# Shaping a nanobody against RaiA

The target, ribosome-associated translation inhibitor RaiA from a candidate division WOR-3 bacterium: MKINITARHFEVPESLFSLIEKKKKKFERFENLILDFTLALSKDSLYFISEGKVKLKTGILNAKVQNPELGVAVNETFDKLLIQLKKHHEKLVEKNVRRK

The starting nanobody: QVQLVESGGGSVQAGGSLRLSCAASGKTSSIDLMGWFRQAPGKEREGVAALRTSTGKRYYADSVKGRFTVSLDNAKNTVYLQMNSLKPEDTALYYCAAVLVDPKGGGEREYNIYWGQGTQVTVSA

Structure prediction before any mutation:
């Protein structure tokens, strides 16, 4: 599963790629549902901004987190997206079972 | 984009040494970082060591500091991992990784990571 990573106004530290690989593992079982996964990062004077978007056939999941520490912002972004993805998947399974 | 070919894996007793190699081909001028991840059975893939090509700065996981050394031969586009004082806990499938950067303008950069097939390292007690 590929995540498109963009960063504005800072150089991405090496440790971030390790964090992203660890966090994306939990999304891989849903890979067949995911059309696109983007992580847009930026730095504004005191804070990092992390915005994740997961595009599905049936919707778009989004999380935006601001934190002085880049790793915290990214970690929370993934956690929020995973919760949304699990809920969305559960609703799709229920809908397909109950609908003709 | 890039192809990564690993070699140098094998079996060794605890306290021994191995040297892994990873040759990159393709769009190698765009490589921003090269390095190594590893994955033991039943565990998540973790970063081991990396080198930033623009600065030569090296990065290591705490568990391997002082034992492993990452280096780069720019002429061959090849990254090496010298593994000394190996422990059974170092047993894993070792993956070469390359992070490519594409400047998009306006201070924005796009990053993509590419993987080798992995080479097995087994350390017996």

The site spans a target strand (Ile5 to Arg8), the following loop and a helix bearing Glu14, Phe17 and Glu21. The binder's CDR3 pairs with the strand, backbone to backbone, while CDR1 and CDR2 meet the loop and helix, and framework residues lie farther along that helix.

All structures and changes in binding here are computed predictions, not measurements. Numbering is sequential along each chain rather than by antibody convention, and "the parent" is the best design so far.

## The target's loop and strand

Does binding get better or worse with R52W and G107K?

Result: Much worse, most likely. In the parent, binder Arg52 rests against target Glu11 and hydrogen-bonds to the Val12 backbone, while binder Gly107 pairs with the backbone of target His9. The mutant cannot be placed reliably, so neither swap can be singled out.

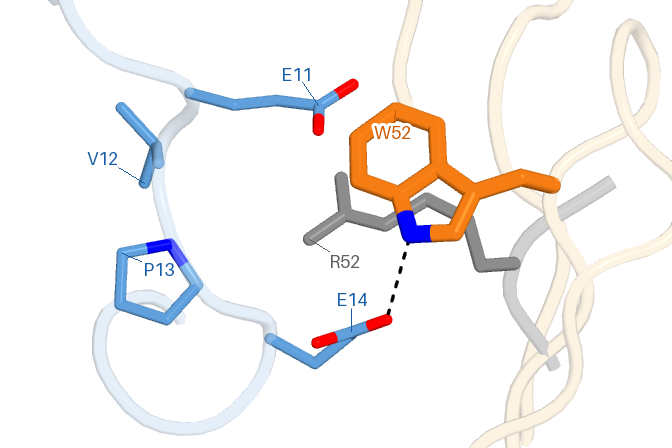
R52W beside target Glu11, Val12, Pro13 and Glu14, with the old side chain gray, the new one orange and target residues blue. Only one of the repeated predictions is pictured each time, with dashes for its possible hydrogen bonds; the discussion ignores those that don't recur across predictions.

True or false: R109Y with E110T strengthens binding?

Result: False; predicted binding gets weaker. Binder Tyr109 keeps the backbone bond to target Ala7, Thr110 still meets target Thr6, and Tyr111 gains contact with target Ala7. These contacts do not explain the decline.

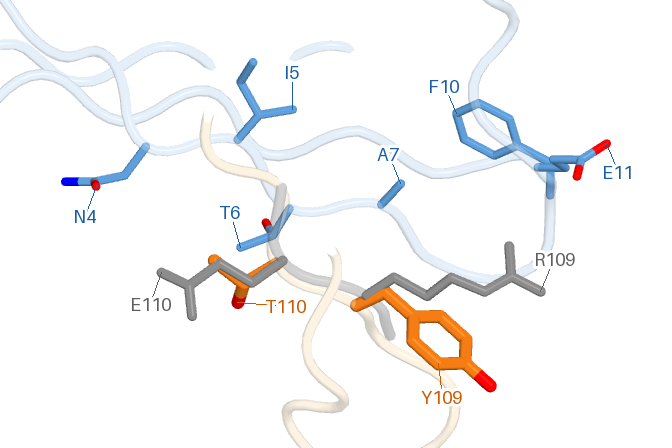
R109Y and E110T with target Thr6, Ala7 and nearby residues.

Do V101R and R109Y bring a gain in affinity?

Result: Yes, predicted affinity improves, and this mutant becomes the parent. Binder position 101 has no stable contact before or after, and Tyr109 preserves the backbone bond to target Ala7. Arg101 might offer a favorable charge near target Glu11, but that is an inference.

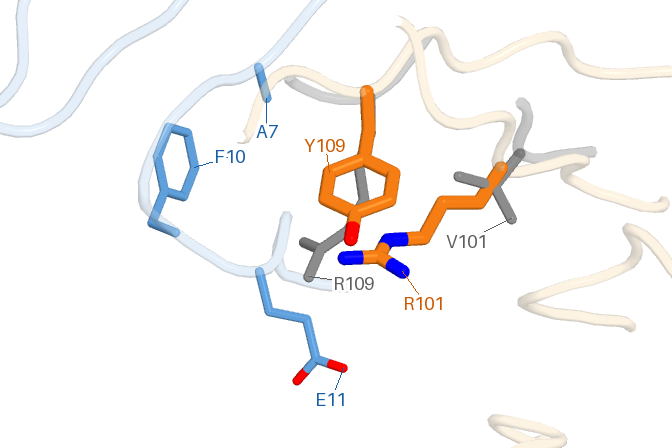
R109Y and V101R with target Ala7, Phe10 and Glu11.

Where does the mutant with R52I and Y109Q land relative to the parent?

Result: Far below it in predicted binding, with no dependable bound arrangement. The parent's Arg52 forms a salt bridge with target Glu11 and a hydrogen bond to the Val12 backbone. An isoleucine side chain can supply neither, though losing binder Tyr109 may also matter.

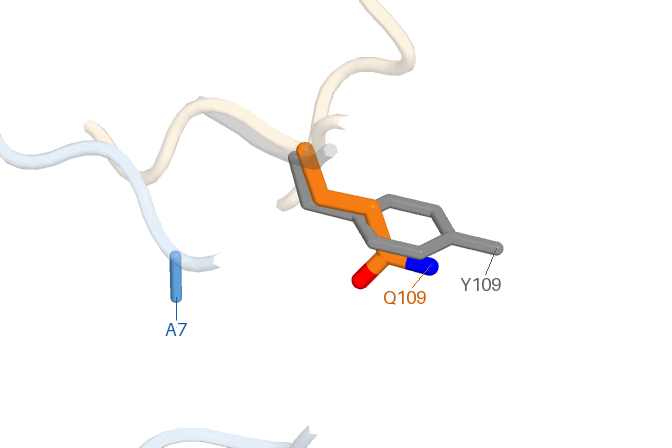
Y109Q beside target Ala7.

Is binding better or worse after E110T and I113M?

Result: Most likely neither, so the parent stays. Binder position 110 contacts target Thr6 with either side chain. Binder Ile113 only grazes target Glu21, whereas Met113 settles against target Phe17, a hydrophobic contact that brings the pair no net benefit.

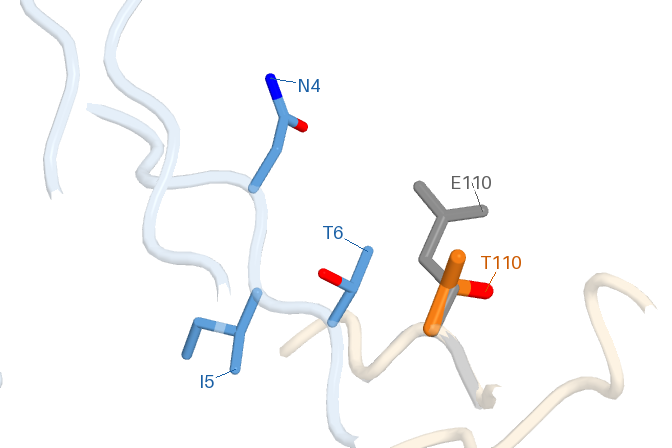
E110T beside target Asn4, Ile5 and Thr6.

True or false: G107A with E108H tightens binding?

Result: False; modelled binding is much weaker. Binder Ala107 keeps its backbone bond to target His9 and adds packing there. Binder Glu108 touches target Thr6 and Arg8, hydrogen-bonding to Thr6, whereas His108 touches and bonds to Arg8 alone. Losing the negative charge beside that arginine, or glycine's flexibility, could be costly.

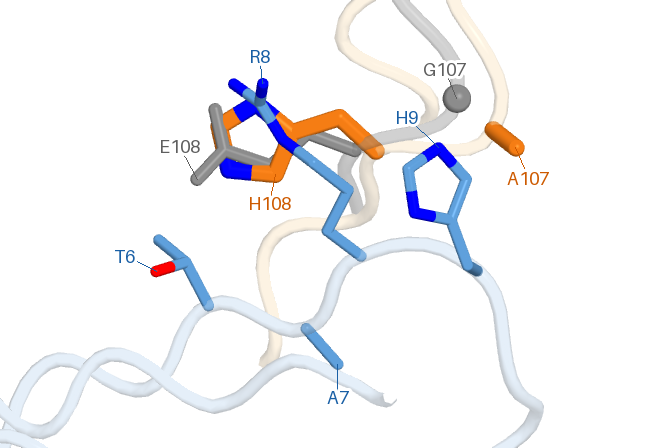
E108H and G107A along target Thr6 to His9.

## The helix and adjoining loop

Does pairing L33P with N112F raise affinity?

Result: No, it sharply reduces predicted affinity. Binder Leu33 lies against target Glu14 and Phe17, which proline scarcely reaches. Binder Phe112 touches target Lys2 but lacks asparagine's hydrogen bond to it. Among other shifts, binder Arg101 gains a salt bridge to target Glu11, apparently too little compensation.

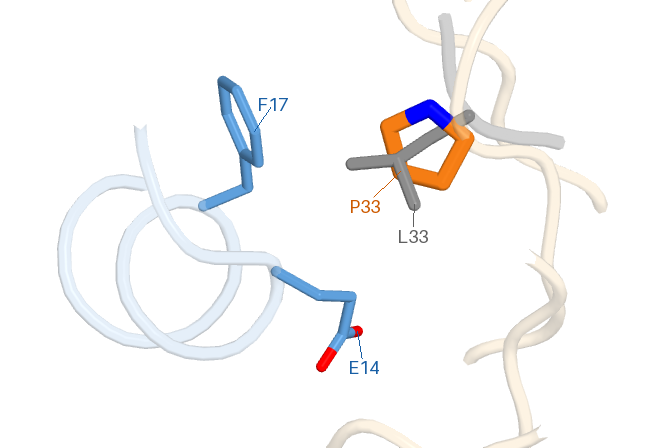
L33P beside target Glu14 and Phe17.

Where do R52D and R58T leave the design relative to the parent?

Result: Below it, by prediction. Binder Asp52 loses arginine's contacts with target Glu11 and Val12, and its negative charge plausibly suits this acidic patch poorly. Binder position 58 has no lasting contact either way. The binder's Leu33 also slips off target Phe17, and its Phe37 off target Ser18.

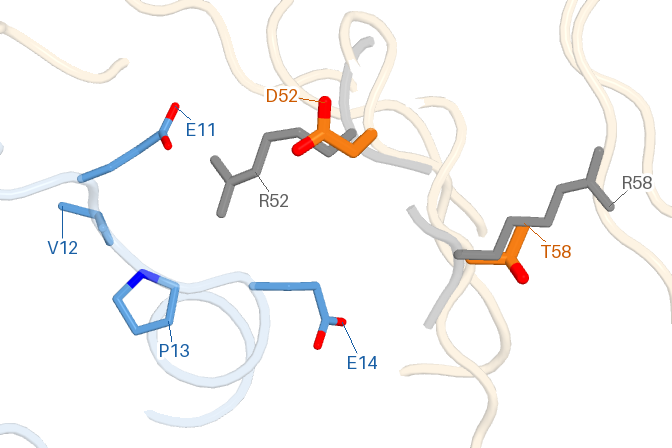
R52D and R58T with target Glu11 to Glu14.

Do D32Y and E110T make binding worse or better?

Result: Better, most likely, and both swaps carry forward. Binder Asp32 holds a like charge near target Glu11; Tyr32 removes it and hydrogen-bonds to the target's Val12 backbone, a bond that binder Arg52 gives up. Binder Thr110 only brushes target Ile5 and Thr6. Relief of repulsion is a plausible cause, though D32Y is not tested alone.

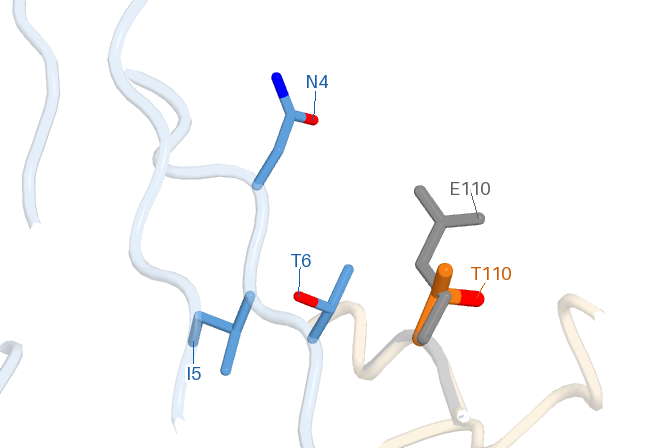
E110T with target Asn4, Ile5 and Thr6.

True or false: L33K with E108F strengthens binding?

Result: False; binding is expected to be far weaker, and no trustworthy complex emerges. The swaps put a charge where binder Leu33 meets target Phe17 and remove the carboxylate with which binder Glu108 bonds to target Thr6. Either could be responsible.

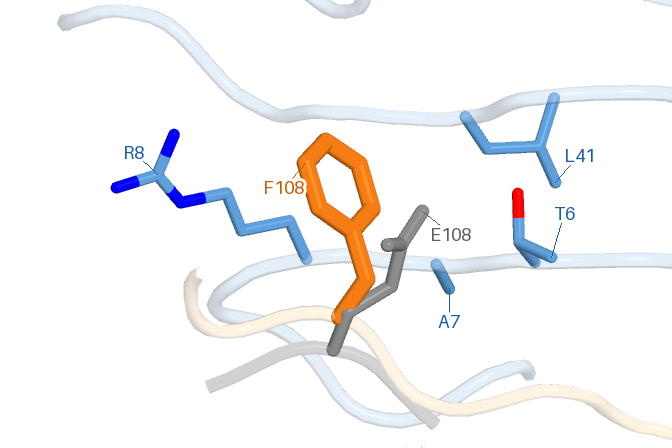
E108F with target Thr6, Ala7, Arg8 and Leu41.

## Around target Thr6 and Arg8

Are E108Y and Y111F a gain-of-affinity pair?

Result: No, computed affinity falls steeply. Binder Tyr108 hydrogen-bonds to target Arg8 but leaves Thr6, as histidine did. Binder Phe111 retains the backbone bond to target Ile5 and most of its packing, losing target Ala7. The repeated pattern casts suspicion on position 108 without isolating it.

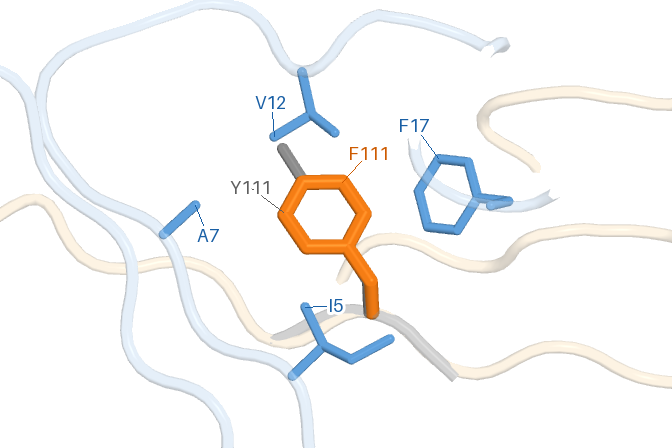
Y111F among target Ile5, Ala7, Val12 and Phe17.

Where does the mutant with T55D and K104L stand against the parent?

Result: Above it in predicted binding, making it the new parent. Binder Leu104 nestles against target Thr6, which lysine hardly reaches, perhaps because leucine suits threonine's methyl group. Binder position 55 makes no steady contact in either form. Elsewhere, binder Gly107 and Thr110 gain hydrogen bonds to the target backbone at His9 and Ile5, and binder Tyr32 gains packing against target Glu11. Either swap may contribute.

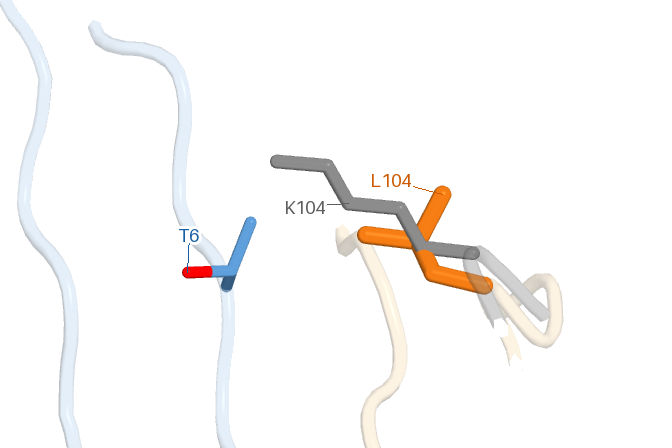
K104L beside target Thr6.

Does binding improve or worsen with Y59H and L104F?

Result: It most likely worsens greatly. Binder His59 still meets target Glu14, and Phe104 still meets target Thr6. However, binder Glu108 loses its hold on that threonine, and Gly107 loses its bond to target His9. The bulkier phenylalanine may displace CDR3, although Y59H could share the blame.

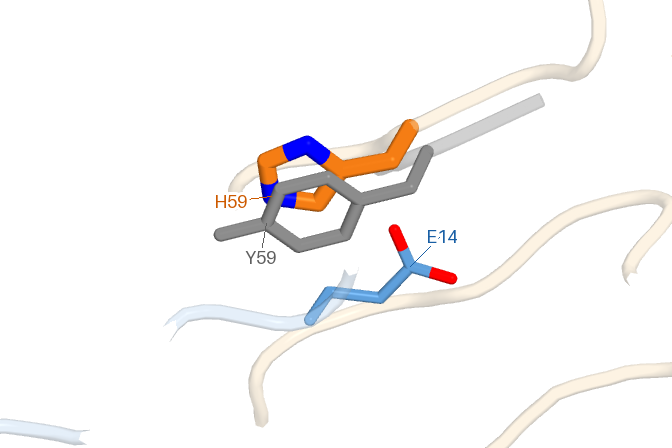
Y59H beside target Glu14.

## Across the helix and strand

True or false: L33D with R52A improves binding?

Result: False; predicted binding is far weaker, and the mutant's position on the target is uncertain. Binder Ala52 cannot form arginine's salt bridge to target Glu11, and Asp33 would bring an acid to leucine's place by target Glu14 and Phe17. Both seem poor chemical matches.

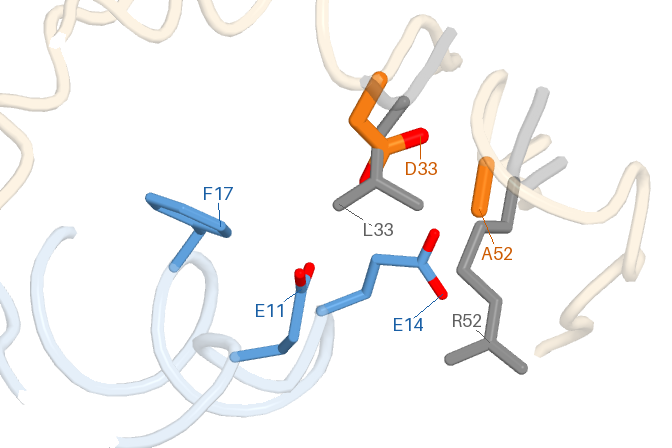
L33D and R52A with target Glu11, Glu14 and Phe17.

Is affinity gained with R101I and G106T?

Result: No, modelled affinity drops a long way. The binder loses Arg101's faint contact with target Glu11 and Gly106's backbone bond to target Arg8. Its Phe37 and Glu108 also lose packing against target Glu21 and Thr6, respectively. Branched threonine may disfavor a loop shape that glycine allows.

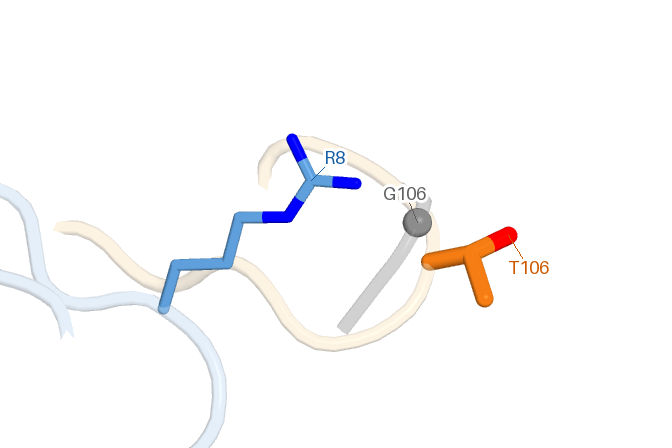
G106T beside target Arg8.

Where do Y32N and L33D land relative to the parent?

Result: Far below it, according to the prediction. Binder Asn32 loses tyrosine's hydrogen bonds to target Glu11 and Val12, while Asp33 only skims target Glu14 and Phe17. Binder Arg52 regains its bond to target Val12, but Gly106 loses its bond to target Arg8. The smaller polar side chains appear to leave CDR1 with little grip.

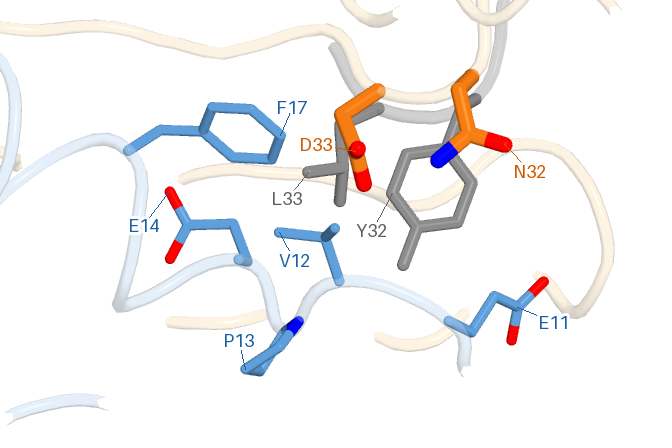
Y32N and L33D with target Glu11 to Glu14 and Phe17.

Is binding worse or better with V99M and T110L?

Result: Much worse, most likely. Binder Met99 touches target Phe17 as valine does, but Leu110 loses threonine's hydrogen bond to the target's Ile5 backbone. Binder Phe37 also parts from target Glu21. The missing polar group, methionine's extra length or both may account for the drop.

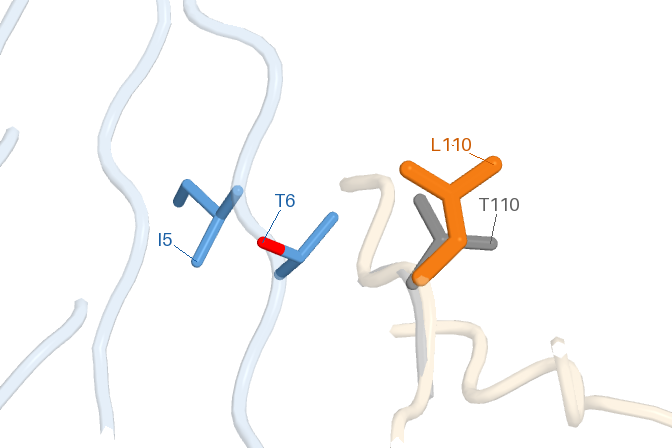
T110L beside target Ile5 and Thr6.

## The whole interface

The best design carries D32Y, T55D, V101R, K104L, R109Y and E110T, and is predicted to bind far better than the start.

Its sequence: QVQLVESGGGSVQAGGSLRLSCAASGKTSSIYLMGWFRQAPGKEREGVAALRTSDGKRYYADSVKGRFTVSLDNAKNTVYLQMNSLKPEDTALYYCAAVLRDPLGGGEYTYNIYWGQGTQVTVSA

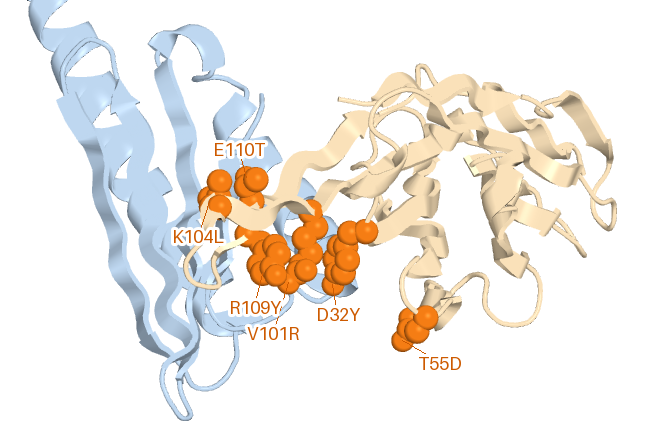
The final complex, with the target pale blue, the binder pale orange and side chains that differ from the start as orange spheres.

Because every mutant combines swaps, preferences at single positions remain inferences. Along the target strand, the predictions favor backbone pairing through binder positions 107, 109 and 111, with flexible glycines at 106 and 107. They also favor binder Leu104 against target Thr6, acidic Glu108 between target Thr6 and Arg8, and polar side chains at binder 110 and 112 for target Ile5 and Lys2.

Around target Glu11 and Val12, they favor a hydrogen-bonding tyrosine at binder 32 and a positive arginine at 52. Target Phe17 is best served by the binder's hydrophobic Leu33, Val99 and Tyr111, while binder Phe37, Tyr59 and Trp115 lay aromatic rings along the helix.

The predictions argue against acids at binder 32 or 52, charge or proline at 33, rings at 108, and larger residues in place of Gly106 and Gly107.